# Substitutions in a nanobody interface on methionyl-tRNA synthetase

The surface covered by the binder is a mostly nonpolar patch, built from a helix near the start of the target chain and from strands that include the one near its end, with a few charged residues around it. The target is methionyl-tRNA synthetase from the Parcubacteria group, possibly a single domain of it; this enzyme family attaches methionine to its transfer RNA.

Target sequence: MNIEEFQKVELRVAEVREAYRVEGSDKLIRLVLGLGEAGERQVVAGIGKAYAPEHLVGMEIVIVANLEPRELMGLQSQGMLLAR

The binder is a nanobody, a single antibody domain that makes contact chiefly through its three variable loops, CDR1 to CDR3. Residues are numbered sequentially along each chain.

Starting nanobody sequence: QVQLVESGGGLVQAGGSLRLSCAASGNNSSLYYVGWYRQTPGSQRELVATILIVKGSSAGNTNYVDSVKGRFTISGDNAKNTVYLQMSSLKPEDTAVYYCNLISFDEDDNIAFLYWGQGTQVTVSS

Here is the predicted structure of the unmutated complex.
């Protein structure tokens, strides 16, 4: 589902299991997220100027979960991080 | 910085009408999602209605919970950065503090932002 097609935004709590800076970007971070029974999911988000990857691991975050995958700098991302 | 201000609440007799406004200052997004919620003391906030706003397009998708369908209408005025909840055929059980929220989307950074208003009281008397 694309954002323009939303009838309802679905938010999910996720745990950051891994986080890496994206090579060639000064702000993108690649997040590997745990969603409990739903397994794992990768989200790429432009939060690297505010956060270091090592400080993100173990955090609980919220994502917009009902989006089709998209590609950012060659990486698959499924969802959007909800910024605080 | 987006700020949301609700207005239009008050005291009204059962069967009456009110229009709530959610004014969003500082919202420069061309695509955003607004929801109205309500809350009574001791309970969690309950979703009432949502609208997806796409500036430069016709009216966005709307959604309502069953208990308000046919009585409440959500709409947006893009020129005023304001979303409305028109409430009709009000019942005492509609008494609550009504809140709006806004989710804006930054597709370049692939992040979203969530903002809440402070709420407006709606009281429906018998």
């Amino acid at each position: 589902m694309n954002i323009e097609e939303f009838q309802k935004v679905e938010l999910r709590v996720a745990e950051v299991r891994e986080a890496y800076r994206v090579e060639g970007s000064d702000k993108l971070i690649r997040l590997v997220l745990g969603l409990g029974e739903a397994g794992e999911r990768q989200v790429v988000a432009g939060i690297g100027k505010a956060y270091a990857p090592e400080h993100l691991v173990g955090m609980e975050i919220v994502i917009v979960a009902n989006l089709e995958p998209r590609e950012l700098m060659g990486l698959q991302s499924q969802g959007m991080l909800l910024a605080r | 910085q987006v700020q949301l201000v609700e207005s239009g609440g008050g005291l009204v007799q059962a069967g009456g009408s009110l229009r709530l406004s959610c004014a969003a200052s500082g919202n420069n997004s061309s695509l955003y999602y607004v929801g109205w919620y309500r809350q009574t003391p001791g309970s969690q906030r309950e979703l009432v209605a949502t609208i997806l706003i796409v500036k430069g397009s016709s009216a966005g998708n709307t959604n309502y919970v069953d208990s308000v369908k046919g009585r409440f209408t959500i709409s947006g005025d893009n020129a005023k950065n304001t979303v409305y909840l028109q409430m009709s055929s009000l019942k005492p059980e509609d008494t609550a503090v009504y809140y709006c929220n806004l989710i804006s989307f930054d597709e370049d950074d692939n992040i979203a932002f969530l903002y809440w208003g402070q709420g407006t009281q709606v009281t429906v008397s018998s």

No measurement supports the structures or the binding outcomes below; both are computed. Each mutant was compared with the parent, the best design so far, and replaced it only when ranked better.

In the starting design, CDR1 and CDR2 lay over the target's helix, where binder Leu31 and Leu52 touched target Ile3. CDR3 supplied most of the interface. Its Phe105 sat among target Ile3, Phe6 and Met80, its Asp109 formed a salt bridge with target Lys27, and its Asn110 hydrogen-bonded to target Ser77 and to the backbone of Val44 and Gly79.

## 1. Leucine 114 to glutamate

This substitution, at the end of CDR3, was predicted to be advantageous, and the mutant became the parent. Leu114 had only rested on target Leu82. Glu114 kept that contact, formed a salt bridge with target Arg84 and paired backbone to backbone with Ala83. The likely reason is charge: an acid suits a position beside an arginine.

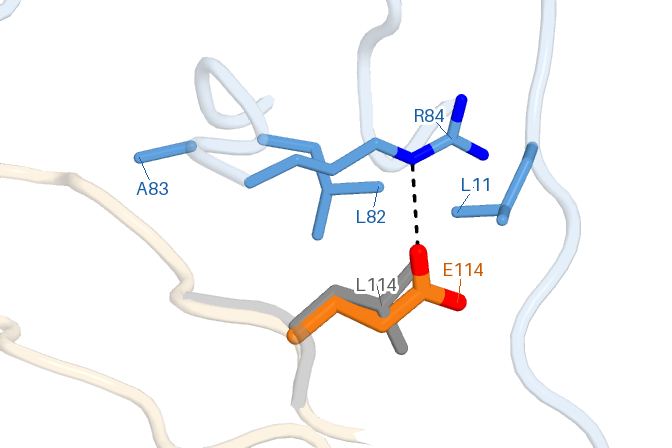
Leucine 114 to glutamate, with the old side chain in gray, the new one in orange and target residues Leu82, Ala83 and Arg84 in blue. Dashes in these pictures mark polar contacts in a single prediction; the text goes by what most predictions agree on, which may be fewer bonds.

## 2. Isoleucine 111 to aspartate

Predicted affinity decreased sharply, and the parent was retained. In CDR3, Ile111 had nestled against target Gly46 and Ile47. Asp111 could not be placed with confidence, so its contacts remain unknown. A charged side chain probably fits poorly where a nonpolar one had been in contact with an isoleucine.

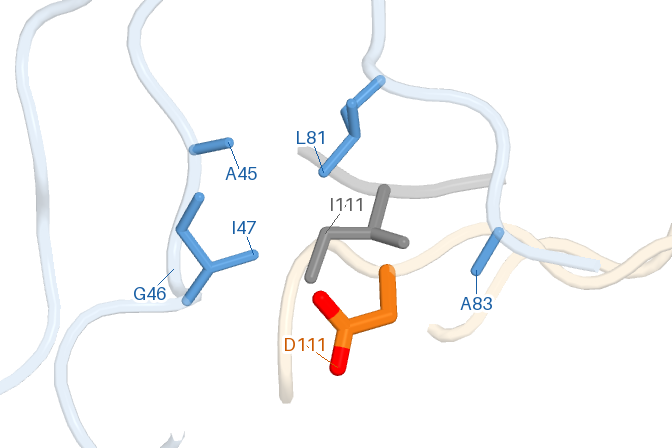
Isoleucine 111 to aspartate, laid onto the pose of the earlier design, near target residues Ala45, Gly46 and Ile47.

## 3. Tyrosine 33 to serine

The change, in CDR1, was computed to be unfavorable, and the parent stayed in place. Tyr33 had covered target Lys8 and Val9, and its side chain had hydrogen-bonded to the backbone of Val9. Ser33 kept only a marginal touch on Val9. Serine was presumably too small to replace the lost contact.

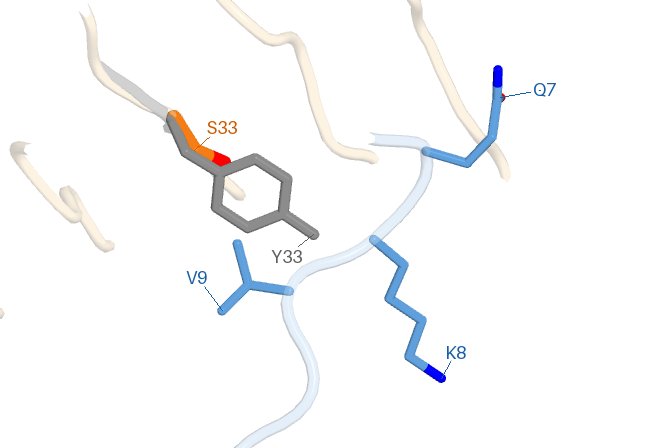
Tyrosine 33 to serine, beside target residues Gln7, Lys8 and Val9.

## 4. Phenylalanine 105 to tryptophan and aspartate 109 to arginine

Together, these two CDR3 substitutions were predicted to be severely damaging, and the parent was kept. Trp105 still touched target Ile3 and Met80 and reached Met1, but it lost Phe6. Arg109 kept its backbone pairing with target Gly46, while the salt bridge to Lys27 disappeared. Placing a positive charge near a lysine probably contributed, though the pair does not show how much each change cost.

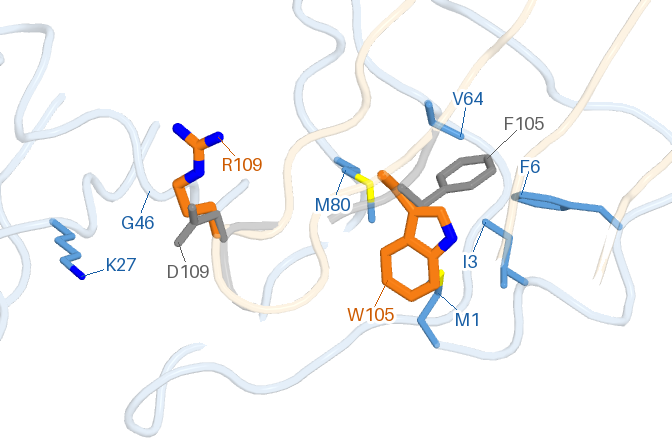
Phenylalanine 105 to tryptophan and aspartate 109 to arginine, near target residues Met1, Phe6, Lys27, Gly46 and Met80.

## 5. Tyrosine 33 to tryptophan

Predicted affinity decreased, so the parent did not change. Trp33 lay against target Phe6 and Val9 but gave up Lys8 and the side-chain hydrogen bond to the backbone of Val9. The larger aromatic surface apparently did not make up for the lost polar contact.

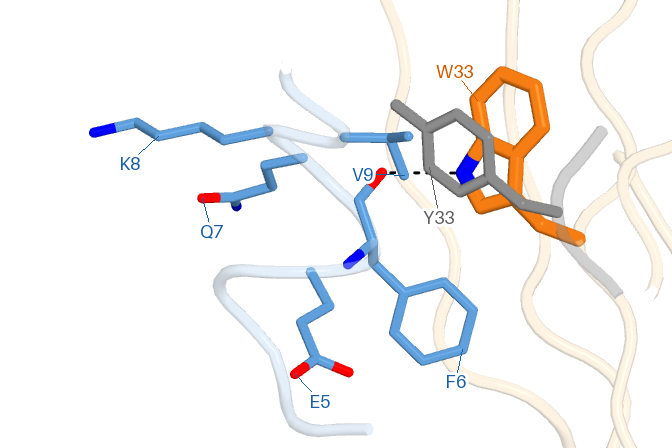
Tyrosine 33 to tryptophan, near target residues Phe6, Gln7, Lys8 and Val9.

## 6. Phenylalanine 105 to valine

This mutant was computed to be unfavorable, leaving the parent as it was. Val105 still met target Phe6 and Met80 but no longer reached Ile3. Nearby binder contacts also thinned: Tyr33 lost its hydrogen bond to Val9, Leu52 its contact with Glu4, and Glu107 its contact with Ile3. A smaller side chain probably filled this nonpolar site less well.

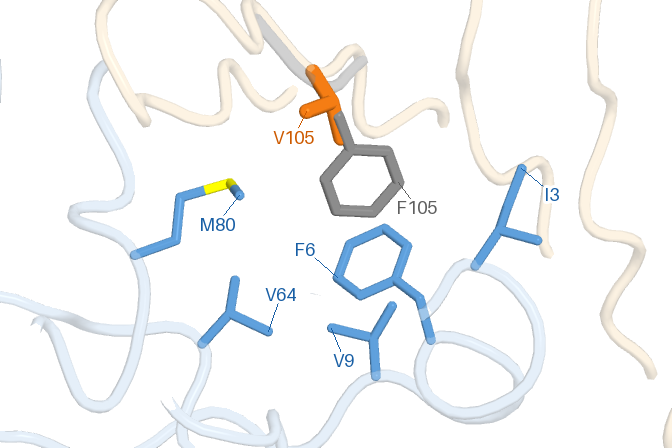
Phenylalanine 105 to valine, near target residues Ile3, Phe6 and Met80.

## 7. Leucine 52 to alanine and glutamate 107 to aspartate

The paired substitutions, in CDR2 and CDR3, were predicted to be damaging, and the parent was carried on. Ala52 touched target Phe6 where Leu52 had touched Glu4. Asp107 gained a salt bridge with target Arg70, yet binder Leu31 and Phe105 both lost Ile3. The shorter side chain at position 52 may have loosened this nonpolar region, but the two effects cannot be separated.

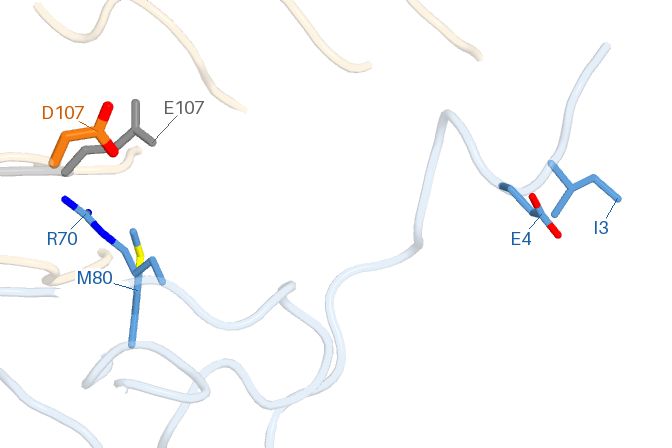
Glutamate 107 to aspartate, near target residues Ile3, Glu4, Arg70 and Met80.

## 8. Isoleucine 103 to leucine

Here the substitution was predicted to be tolerated, with affinity essentially unchanged, and the parent was not replaced. Ile103, in CDR3, had made slight contact with target Val9 and Leu82; Leu103 sat more firmly against both. Elsewhere, binder Phe105 lost its contact with Phe6. Exchanging two nonpolar side chains of equal size would be expected to change little.

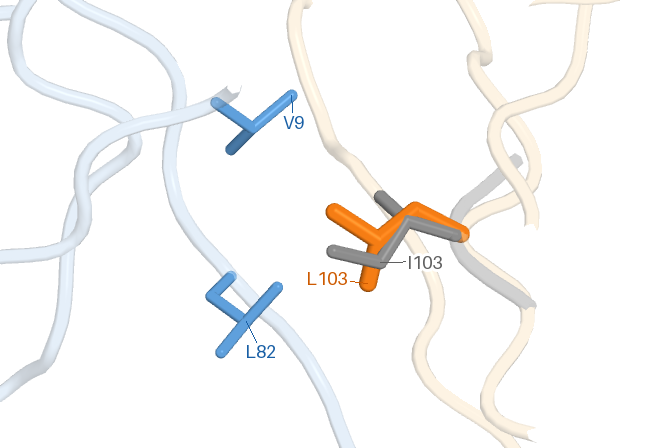
Isoleucine 103 to leucine, beside target residues Val9 and Leu82.

## 9. Tyrosine 33 to phenylalanine and glutamate 114 to valine

Predicted affinity fell steeply for this double mutant, and the parent remained. Phe33 touched target Phe6, Gln7, Lys8 and Val9 but had no hydroxyl with which to hydrogen-bond to Val9. Val114 stayed on Leu82 and lost both the salt bridge to Arg84 and the backbone pairing with Ala83. The loss of polar contacts at both positions is a plausible cause, with neither share known.

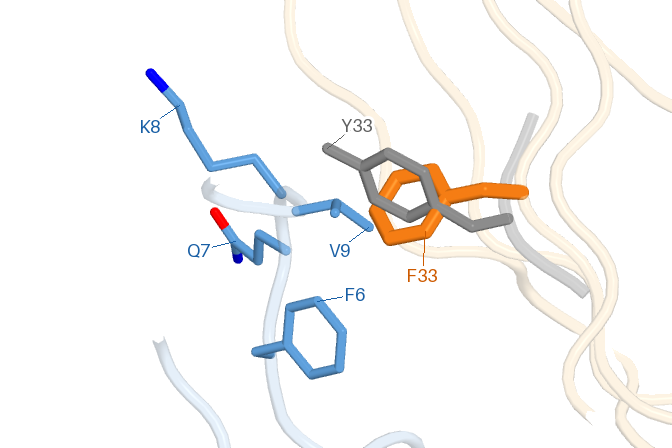
Tyrosine 33 to phenylalanine, near target residues Phe6, Gln7, Lys8 and Val9.

## 10. Leucine 31 to lysine and leucine 52 to lysine

These substitutions, in CDR1 and CDR2, were jointly computed to be highly unfavorable; the parent was unchanged. Leu31 had rested on target Ile3 and Leu52 on Glu4. Neither lysine was placed confidently, so no new contacts can be described. Charged side chains probably suit the nonpolar part of this surface poorly, although the pair leaves their separate costs unresolved.

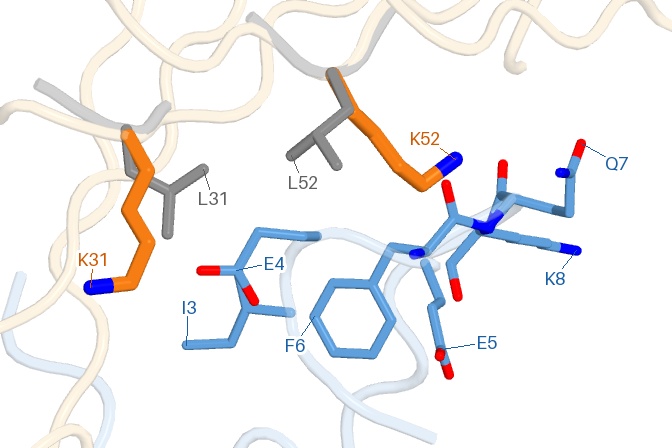
Leucine 31 to lysine and leucine 52 to lysine, laid onto the pose of the earlier design, near target residues Ile3, Glu4 and Phe6.

## 11. Tyrosine 33 to arginine

Predicted affinity increased, and this mutant became the new parent. Tyr33 had leaned on target Lys8 and Val9 and hydrogen-bonded to the backbone of Val9. Arg33 turned to Gln7 instead, touching it and hydrogen-bonding to its backbone through the side chain. Binder Thr50 also hydrogen-bonded to Gln7 in a new way, while Leu31 moved from Ile3 to Phe6. Arginine, being both long and polar, could presumably combine reach with hydrogen bonding.

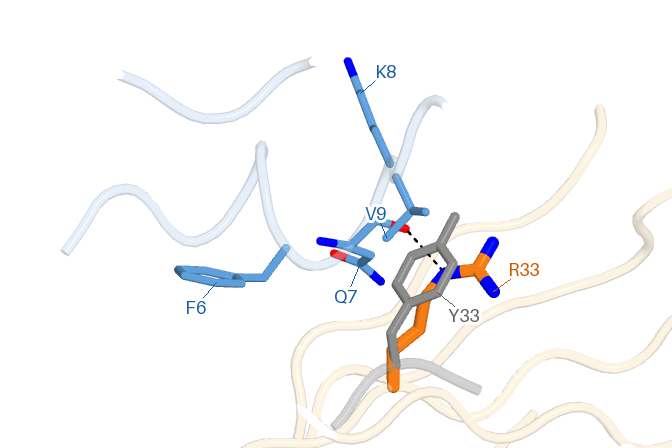
Tyrosine 33 to arginine, near target residues Phe6, Gln7, Lys8 and Val9.

## 12. Glutamate 107 to leucine

On its own, this CDR3 substitution was predicted to be neutral, and the parent was retained. Glu107 had held target Arg70 through a backbone hydrogen bond. Leu107 kept that bond and added contacts with Met1, Phe6 and Arg70. The extra nonpolar contact may have been offset by a cost that the contacts do not reveal.

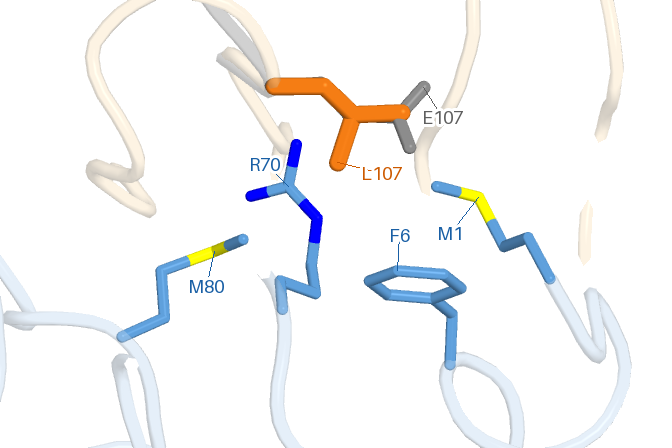
Glutamate 107 to leucine, near target residues Met1, Phe6, Arg70 and Met80.

## 13. Glutamate 107 to leucine and phenylalanine 113 to tyrosine

With both CDR3 changes present, the mutant was computed to be favorable and became the parent. Leu107 made the same contacts as when it was tried alone. Tyr113 touched target Ala83, just as Phe113 had. Since leucine 107 alone was neutral, the gain depended on adding tyrosine 113, at least in this combination. The contacts do not explain why: the added hydroxyl showed no hydrogen bond to the target.

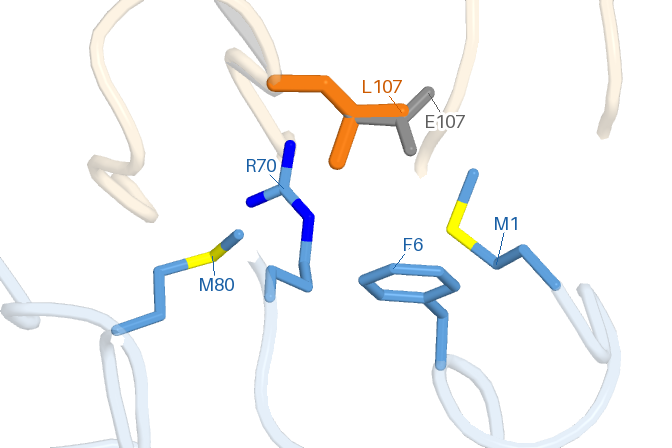
Glutamate 107 to leucine in the double mutant, near target residues Met1, Phe6, Arg70 and Met80.

## 14. Leucine 52 to isoleucine

The substitution was predicted to be damaging, and the parent held its place. Ile52 touched target Ile3, Phe6 and Gln7, exactly as Leu52 had. Around it, binder Thr50 lost a backbone hydrogen bond to Gln7 and Leu107 lost Phe6. The side chains are equal in size and polarity, so the difference may lie in shape, but the contacts do not settle it.

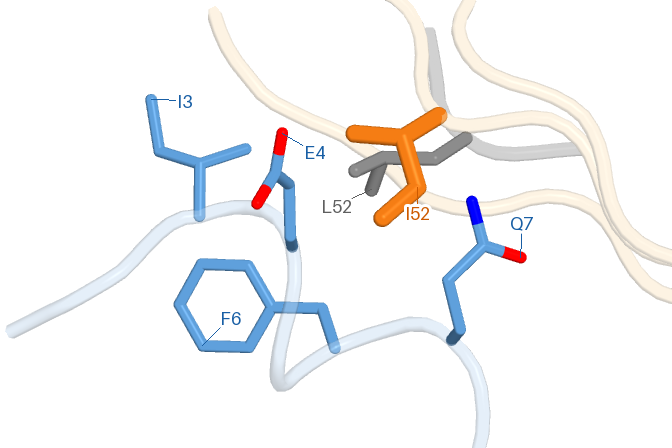
Leucine 52 to isoleucine, near target residues Ile3, Glu4, Phe6 and Gln7.

## 15. Arginine 33 to serine and isoleucine 103 to phenylalanine

Predicted affinity decreased greatly when these were combined, and the parent was kept. Ser33 had no steady contact with the target, whereas Arg33 had bonded to the backbone of Gln7 and touched Gln7 and Val9. Phe103 met target Val9, Leu11 and Leu82, more than Ile103 had. Loss of the long polar side chain probably mattered, but the part played by phenylalanine is unclear.

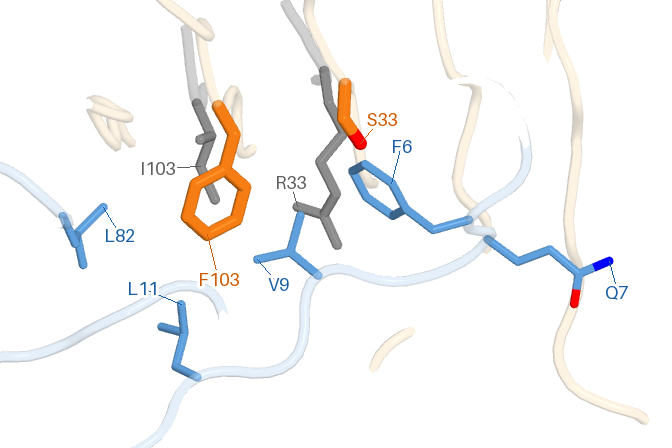
Arginine 33 to serine and isoleucine 103 to phenylalanine, near target residues Gln7, Val9, Leu11 and Leu82.

## 16. Aspartate 109 to glycine

This change was computed to be strongly unfavorable, so the parent stood. Asp109 had formed a salt bridge with target Lys27 and paired with Gly46 through its backbone. Gly109 had no confident placement. Glycine has no side chain to carry the charge, which probably explains at least part of the loss.

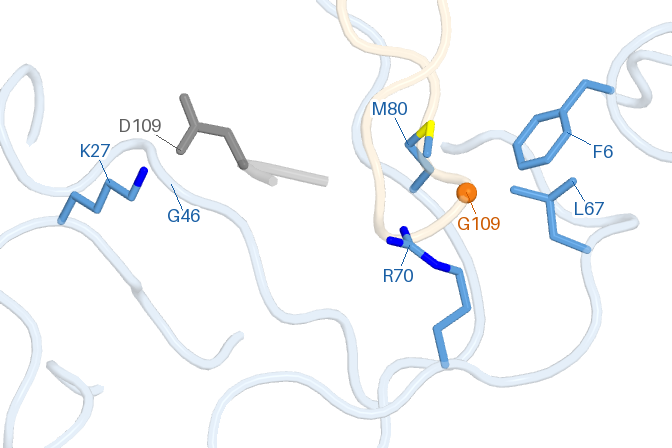
Aspartate 109 to glycine, laid onto the pose of the earlier design, near target residues Lys27 and Gly46.

## 17. Isoleucine 111 to glycine

The mutant was predicted to be damaging, and the parent was not replaced. Ile111 had covered target Gly46 and Ile47; Gly111 only grazed Met80 and Leu81. Binder Asp109 also lost its contact with Gly46, though not its salt bridge. The missing nonpolar side chain is the likely reason.

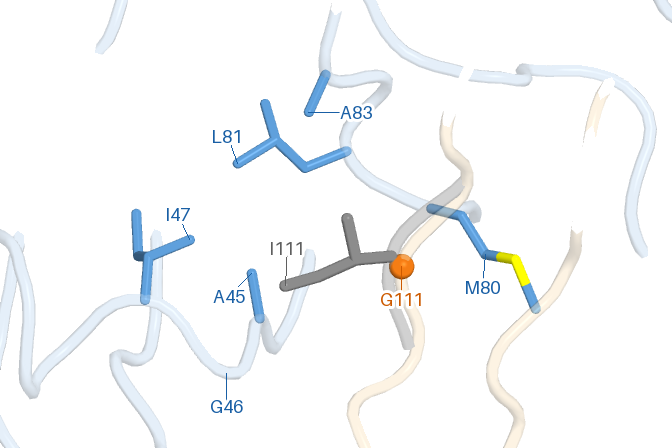
Isoleucine 111 to glycine, near target residues Gly46, Ile47, Met80 and Leu81.

## The best design and what the target favors

The best design was the double mutant carrying leucine 107 and tyrosine 113, which also retained glutamate 114 and arginine 33. Its predicted affinity was far higher than that of the starting nanobody.

Final nanobody sequence: QVQLVESGGGLVQAGGSLRLSCAASGNNSSLYRVGWYRQTPGSQRELVATILIVKGSSAGNTNYVDSVKGRFTISGDNAKNTVYLQMSSLKPEDTAVYYCNLISFDLDDNIAYEYWGQGTQVTVSS

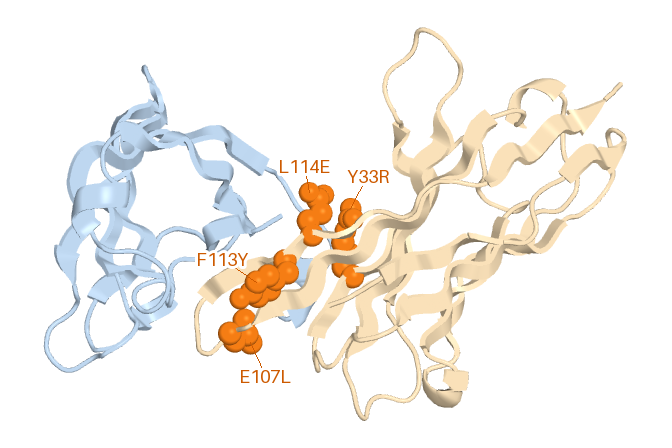
The whole final complex, with the target in pale blue, the binder in pale orange and the side chains that differ from the start as orange spheres.

The predictions favor a binder that matches charge at the rim of this surface and keeps nonpolar side chains over its center. Position 109 calls for an acid facing target Lys27; glycine was strongly damaging there, and arginine was too, within a pair. Position 114 also favors an acid, near Arg84.

Position 33 favors a long side chain that can hydrogen-bond near Gln7. Arginine surpassed tyrosine, while serine and tryptophan fell short of it. Phenylalanine fared badly too, but only alongside a change at 114.

Position 111 needs a nonpolar side chain against Gly46 and Ile47, and position 105 favors phenylalanine over the smaller valine. Leucine is the best choice seen at position 52, and probably at 31, where lysine was tried only as part of a pair. Position 103 accepts isoleucine or leucine. Leucine at 107 was neutral alone and useful beside tyrosine 113, whose own effect was never isolated.

What to avoid, on these predictions, is a charge placed over the nonpolar center, a positive charge facing Lys27, and any trimming of the side chains that fill the surface.